# Fitting a nanobody to PqqD

The surface covered here belongs to the bacterial coenzyme PQQ synthesis protein D (PqqD). It consists largely of strands and loops, with the end of a helix at one side.

PqqD sequence: MALFRSPPKKPTQPDRARARREFLALRPARNPRIEWSEIEGKAILQIPRANSWKVKIINVFFPVPEDKKVVLDAIGSHVWTRCDGANRIEDLSRELQREYKLGAREAELSLQQFFKDLGRRGYIGFAVEKKSVGT

Starting nanobody: QVQLQESGGGLVQPGGSLRLSCAASGSTGGIAQMGWYRQAPGKQREQVATISSGGTINYADSVKGRFTISRDNAKNTVYLQMNSLKPEDTAVYYCNALQRLAPGLFELSWGQGTQVTVSS

Folding the sequences together gives this model.
């Protein structure tokens, strides 16, 4: 059921702190349908084309490559290779600060933009850890 | 829910070999990636090797050329062949799996671990 919607509320400082902690705890995972390789420190992604009836008709008249290639820059490649579903974004932020001499805020903002872009494109998902049942 | 069971750990001399196995059971549909990780005493757990359902393999630099990950898709089992073992490879080795729950969402499951000790 759709509920009555209130106007959007501007986030408060505690809401921003909670959102930041939640973001840093995310475990990004590469989309397993994307094949990739690493050449000279850069990740090269092979992005499958959508396989729809419209794409099939276009291919009959205009043969095109089925896949496209996306080449990530050095920092994006570092992050991509570390998106194994087990590393937290907080871990990646520390790696960027150490390996590329970024400030903490700069690393977090870069990761926010990177994952926003790749998430929108379907290149990255996120893993939740299976709950441990303690006795 | 996915359950993971590792086997093949043990005590071996430097230069020796071991083969680890990790069998996935339970609701195993949609397993997107399996991998081997290790944790030495006082250190954080680190990736050793991963293999995706699409066949992409990623190794840690410290094990390239010595370790080989492989998979039997029919059995939902991954293997880690460890050759030229060194004392610094001593650790508890964990298997993990990513299982697709929904588009862009995975569940990460860990095994219980198997001890590998490389010592004279």
């Amino acid at each position: 059921m759709a509920l009555f919607r209130s106007p959007p509320k501007k986030p408060t400082q505690p809401d921003r702190a909670r959102a930041r902690r939640e973001f840093l705890a995310l475990r990004p995972a590469r989309n397993p349908r994307i094949e990739w390789s690493e050449i000279e420190g850069k990740a090269i992604l092979q992005i499958p084309r959508a396989n729809s009836w419209k794409v099939k008709i276009i291919n009959v008249f205009f043969p095109v490559p089925e896949d496209k290639k996306v080449v990530l820059d050095a920092i994006g490649s570092h992050v991509w290779t570390r998106c194994d579903g087990a590393n937290r974004i907080e871990d990646l932020s520390r790696e960027l600060q150490r390996e590329y001499k970024l400030g903490a805020r700069e690393a977090e903002l870069s990761l926010q933009q990177f994952f926003k872009d790749l998430g929108r494109r379907g290149y990255i998902g996120f893993a939740v850890e299976k709950k441990s049942v303690g006795t | 829910q996915v359950q993971l069971q590792e086997s093949g750990g043990g005590l071996v001399q430097p230069g020796g070999s071991l083969r680890l196995s990790c069998a996935a059971s339970g609701s195993t549909g949609g397993i997107a990636q399996m991998g081997w990780y290790r944790q030495a005493p006082g250190k954080q757990r680190e990736q050793v090797a991963t293999i995706s359902s699409g066949g992409t393999i990623n190794y840690a630099d410290s094990v390239k050329g010595r370790f080989t990950i492989s998979r039997d898709n029919a059995k939902n089992t991954v293997y880690l062949q460890m050759n030229s073992l060194k004392p610094e490879d001593t650790a508890v080795y964990y298997c993990n799996a990513l299982q697709r729950l929904a588009p862009g969402l995975f569940e990460l499951s860990w095994g219980q671990g198997t001890q590998v000790t490389v010592s004279s």

Every structure and binding effect described below is inferred by computation, not observed in an experiment. Residues are numbered sequentially along each chain, without an antibody numbering scheme. Each trial alters the nanobody, building on the best design so far.

## The CDR3 strand and neighboring loops

The binder's Leu98 rests on target Gly85. Its Phe106 lies against target Ala29, Pro32 and Gly125 through Ala127, with backbone hydrogen bonds to Phe126 and Val128. What happens with L98N/F106E? The pair is predicted to diminish binding sharply, leaving no reliable pose. Polar groups probably suit this largely nonpolar patch poorly, though either substitution could be responsible.

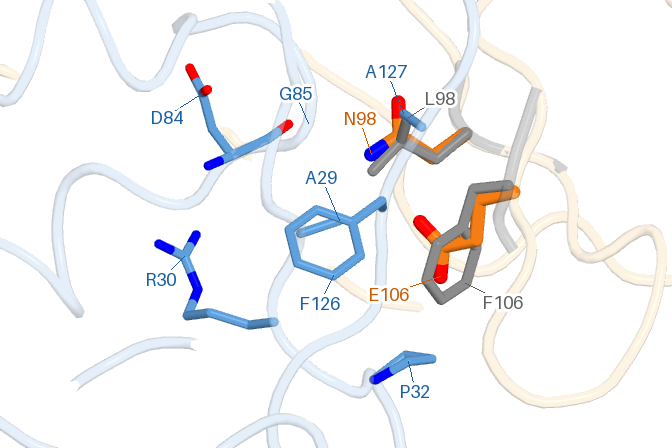
L98N/F106E laid onto the earlier pose near target Ala29, Pro32 and Gly85, with old side chains gray, new ones orange and target residues blue. Only one of the repeated predictions is pictured each time, with dashes for its possible hydrogen bonds; the text goes by what most predictions agree on, which may be fewer bonds.

The binder's Ala32 in CDR1 touches target Pro32, and Thr56 in CDR2 meets target Trp36. How does A32Y/T56A fare? It ranks far lower, with no dependable placement. Tyrosine may crowd the proline, or alanine may offer the tryptophan too little surface.

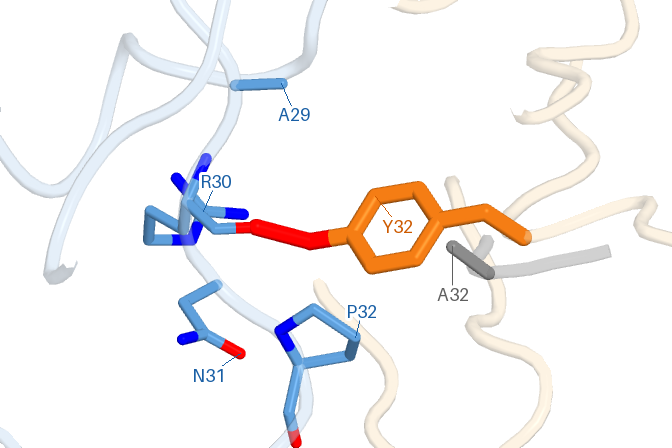
A32Y beside target Ala29, Arg30, Asn31 and Pro32.

In CDR3, Gly104 makes a backbone hydrogen bond with target Phe126, and Glu107 leans on target Lys130. What does G104S/E107D do? The ranking is essentially unchanged, and the starting design stays. Ser104 keeps the backbone bond, while Asp107 only grazes target Val128 and Lys130. The binder's Val2 and Leu108 lose their hydrogen bonds to Lys130, and its Trp110 stops packing against target Glu129.

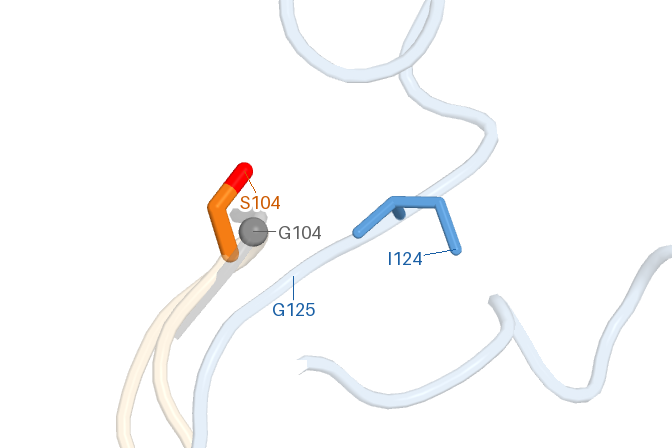
G104S beside target Ile124 and Gly125.

The binder's Leu105 only brushes target Phe126 and Val128, while Phe106 covers the patch around target Pro32. Can they trade side chains, as in L105F/F106L? The predicted effect is strongly negative, and no trustworthy pose emerges. The composition is the same, so the location of the aromatic ring seems to matter.

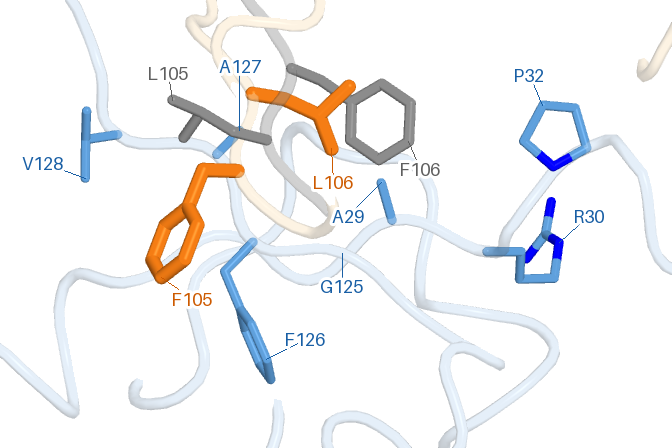
L105F/F106L among target Ala29, Pro32, Phe126 and Val128.

What about E107D alone, shortening the side chain that meets target Lys130? It comes out behind in the prediction. Asp107 again makes only glancing contact, and hydrogen bonds disappear from binder Val2 to Lys130 and from binder Asn58 to target Thr81. Aspartate keeps the charge but probably lacks the reach, a cost that Ser104 may have offset earlier.

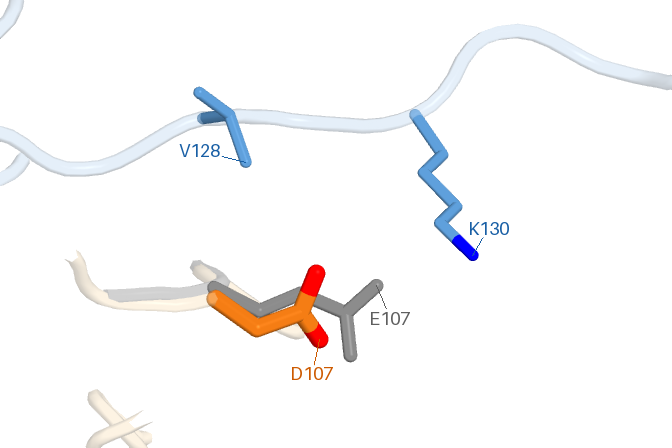
E107D beside target Val128 and Lys130.

The binder's Gln33 hydrogen-bonds to the backbone of target Asp84, and Glu107 still lies against target Lys130. Where does Q33E/E107D land? It ranks much lower, without a credible pose. Since E107D alone costs less, Glu33 probably adds to the damage: it gives up a hydrogen-bond donor and brings negative charge near an aspartate.

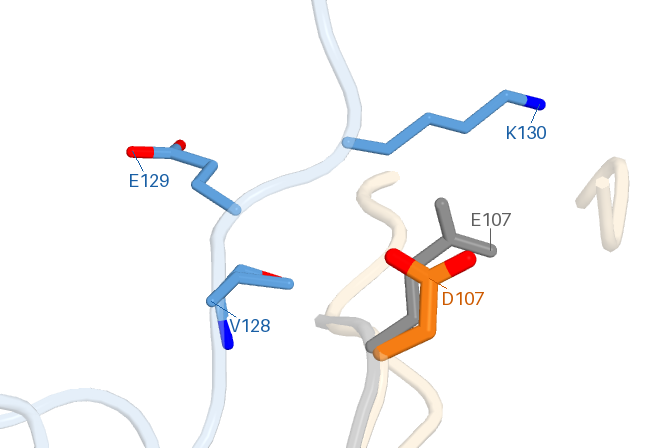
E107D laid onto the earlier pose near target Val128, Glu129 and Lys130.

Given the light contact of binder Leu105 with target Phe126 and Val128, what follows from L105I? Binding is predicted to diminish greatly, and the complex has no convincing arrangement. The contacts do not explain this, though branching close to the backbone might disturb the shape of CDR3.

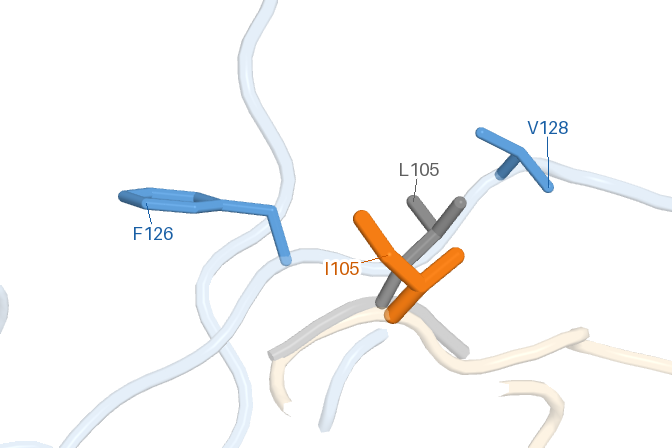
L105I beside target Phe126 and Val128.

Ser52 in CDR2 skims target Pro32, and Leu98 in CDR3 sits on target Gly85. What is the effect of S52R/L98F? The variant falls far behind in the prediction and finds no reliable pose. Both side chains grow, so crowding at either site is plausible.

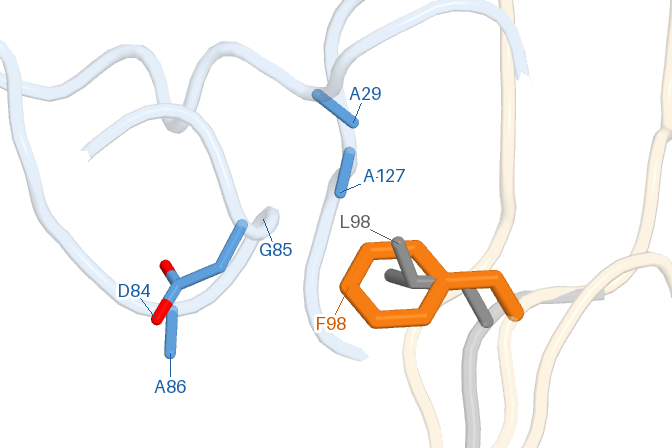
L98F near target Asp84, Gly85, Ala86 and Ala127.

## CDR3 and CDR2 across the Pro32 patch

The binder's Gly104 contributes a backbone bond to target Phe126. How does G104D compare? It is predicted to boost binding and becomes the best design so far. Asp104 keeps that bond and adds no contact, so the interface offers no clear explanation. Replacing flexible glycine may steady the loop.

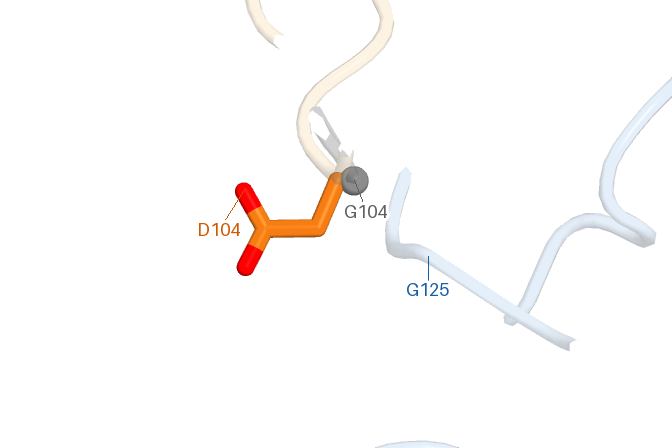
G104D beside target Gly125.

The ring of binder Phe106 spans target Ala29, Pro32 and Gly125 through Ala127. What happens under F106G? The predicted effect is heavily negative, with no secure pose. Glycine can still form backbone bonds, so the likely losses are the ring's nonpolar packing and some stiffness in the strand.

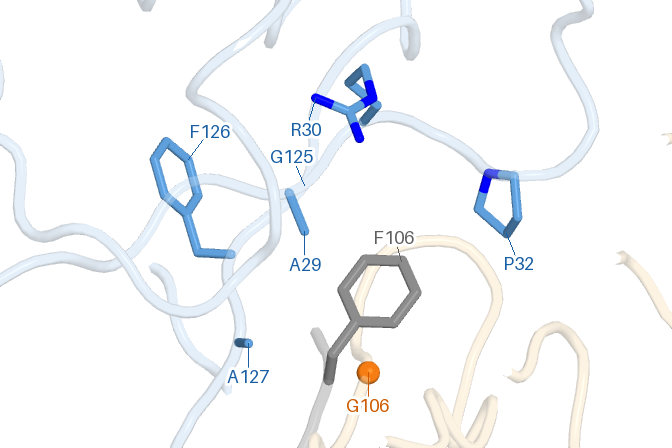
F106G near target Ala29, Pro32, Gly125 and Ala127.

What does L98Q do at the binder's contact with target Gly85? It ranks far lower, and its placement is uncertain. Glutamine is close to leucine in size, which suggests that the trouble is a polar amide pressed against a surface better suited to hydrocarbon.

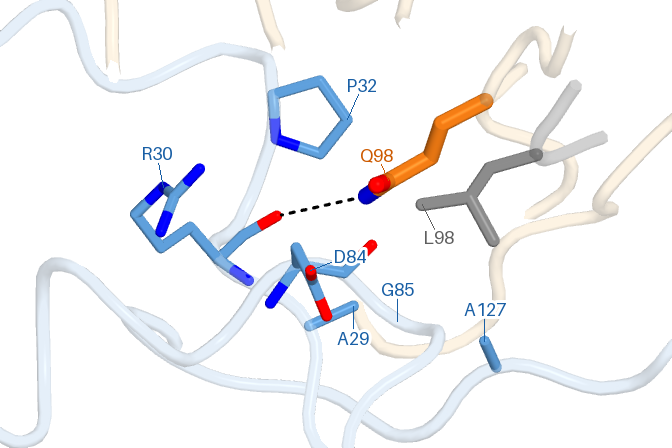
L98Q near target Ala29, Asp84, Gly85 and Ala127.

The binder's Thr56 touches target Trp36, and Asp104 holds the backbone bond to target Phe126. How does T56N/D104L turn out? It comes out ahead in the prediction, and both substitutions are carried forward. Asn56 stays against Trp36 and adds a hydrogen bond to its backbone. Leu104 keeps its own bond and reaches target Asn31, Gly122 and Gly125, where the glycines leave exposed backbone to cover. Either gain could outweigh the packing lost between binder Phe106 and target Phe126, and between binder Trp110 and target Glu129.

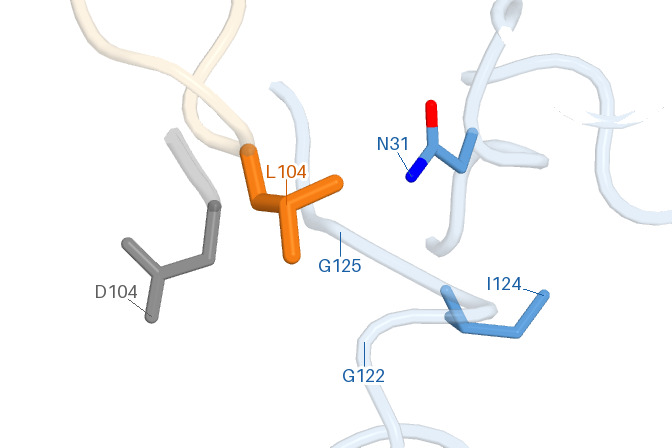
D104L among target Asn31, Gly122, Ile124 and Gly125.

The binder's Phe106 now rests on target Ala29, Pro32 and Ala127. Its Leu108 contacts target Ala86 and Glu129, with backbone bonds to Val128 and Lys130. What comes of F106R/L108F? The pair is predicted to diminish binding severely, and no believable pose remains. Arginine would put charge on a nonpolar patch, and Phe108 may be too bulky, but their effects cannot be separated.

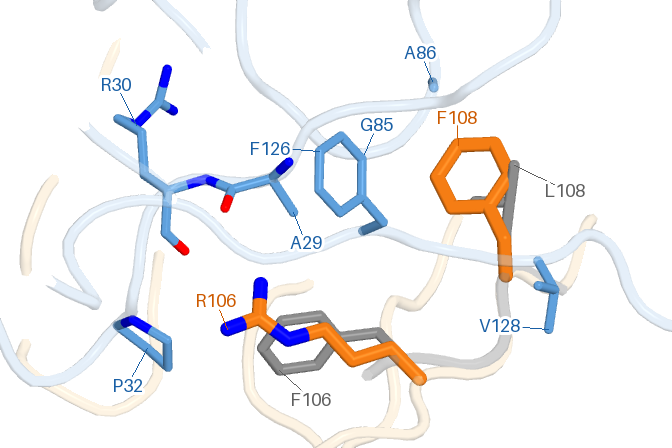
F106R/L108F laid onto the earlier pose near target Pro32, Ala86, Phe126 and Val128.

With binder Leu104 against target Asn31, Gly122 and Gly125, what does L104T change? It ranks lower. Thr104 retains the backbone bond but loses that packing, probably because it is too short. A new hydrogen bond from binder Arg100 to Asn31 and restored contact between binder Phe106 and target Phe126 do not make up the difference.

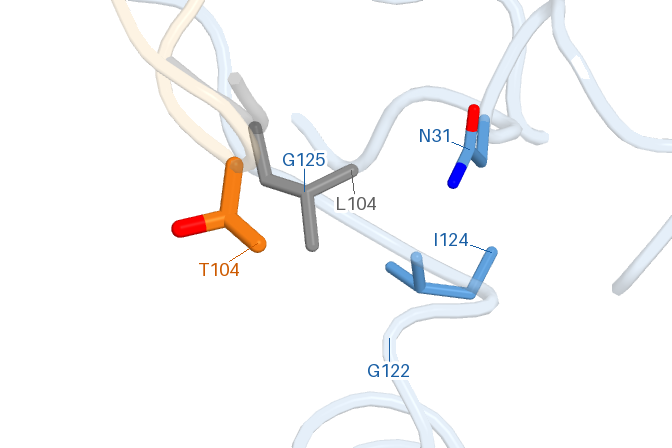
L104T among target Asn31, Gly122, Ile124 and Gly125.

The binder's Arg100 hardly touches target Pro32, and Ser109 just grazes target Lys130. How does R100Y/S109A perform? The predicted effect is positive, making this the best design so far. Tyr100 settles against Pro32, while Ala109 has no lasting target contact. Binder Ser52 now meets Pro32 as well, and Asn56 reaches target Glu35. Binder Glu107 forms a salt bridge with Lys130, although Val2 and Leu108 lose their bonds to it.

Aromatic rings pair well with proline, and tyrosine also removes a positive charge that started out near target Arg33. Still, neither substitution is tested alone.

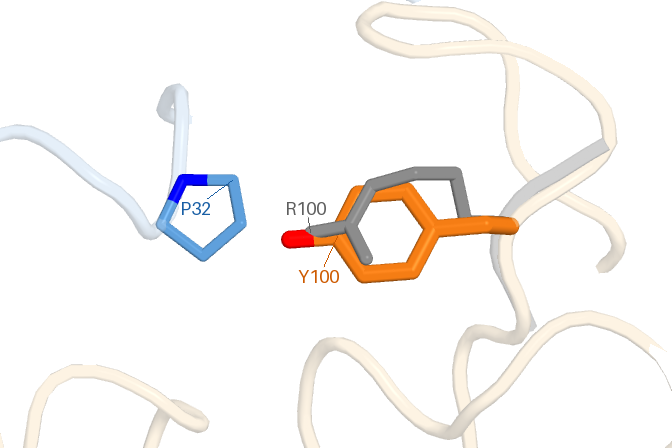
R100Y beside target Pro32.

The binder's Asn96 lightly touches target Ala86, while Leu104 covers target Asn31, Gly122 and Gly125. What is the result of N96L/L104V? It comes out behind in the prediction. Leu96 only brushes target Asp84 and Ala86, and Val104 keeps the backbone bond without the packing. The binder's framework gains hydrogen bonds, from Tyr37 to target Asn87 and from Gln47 to Asp84. As with threonine, short reach at position 104 is a likely cause, though Leu96 may contribute.

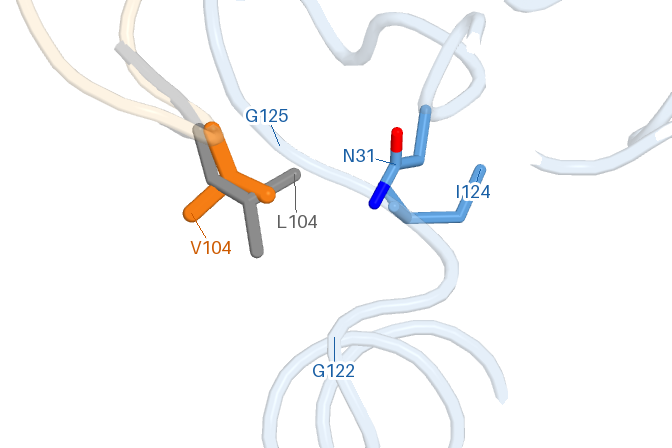
L104V among target Asn31, Gly122, Ile124 and Gly125.

In CDR2, Ser52 contacts target Pro32, and Asn56 lies against target Glu35 and Trp36, bonding to the latter's backbone. What does S52T/N56L bring? It ranks about level and is not kept. Thr52 still meets Pro32 and Leu56 still meets Trp36, but the Glu35 contact and the hydrogen bond vanish, as does the bond from binder Asn58 to target Thr81. Nonpolar contact may compensate.

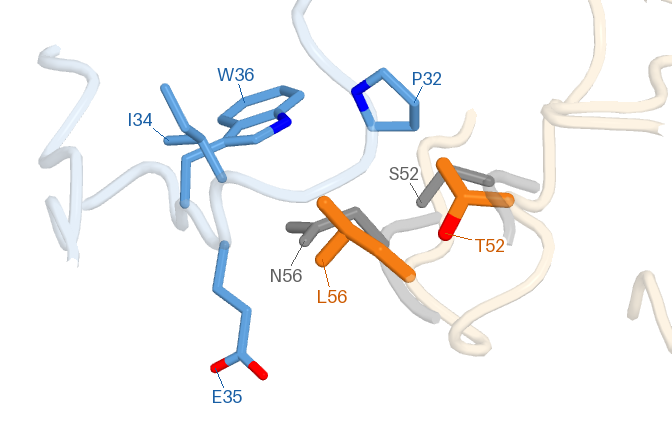
S52T/N56L beside target Pro32, Ile34, Glu35 and Trp36.

## The whole interface

The best design overall carries T56N/R100Y/G104L/S109A. It ranks far higher than the starting nanobody, and its interface is predicted with confidence.

Its sequence: QVQLQESGGGLVQPGGSLRLSCAASGSTGGIAQMGWYRQAPGKQREQVATISSGGNINYADSVKGRFTISRDNAKNTVYLQMNSLKPEDTAVYYCNALQYLAPLLFELAWGQGTQVTVSS

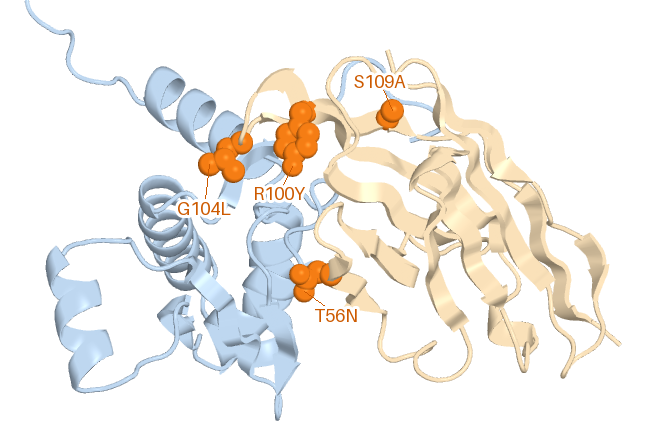
The final complex, with the target pale blue, the binder pale orange and side chains that differ from the start shown as orange spheres.

The predictions favor a CDR3 whose residues 104, 106 and 108 pair through their backbone with target Phe126 and Val128. On that scaffold, they favor phenylalanine at 106 over target Ala29, Pro32 and Ala127, leucine at 98 against target Gly85, and leucine at 104, long enough to reach target Asn31 and Gly122. Leucine is also preferred to isoleucine at 105, despite its slight contact.

Around this core, the favored design places Tyr100 on target Pro32, Glu107 within reach of target Lys130, and neutral Gln33 beside target Asp84. Position 56, against target Trp36, appears to accept either asparagine or leucine.

The predictions argue against a polar residue at 98, loss of the ring at 106, short branched side chains at 104, and aspartate at 107. Extra bulk at binder positions 32, 98 and 108 and negative charge at 33 are also suspect, though each appears only alongside another substitution.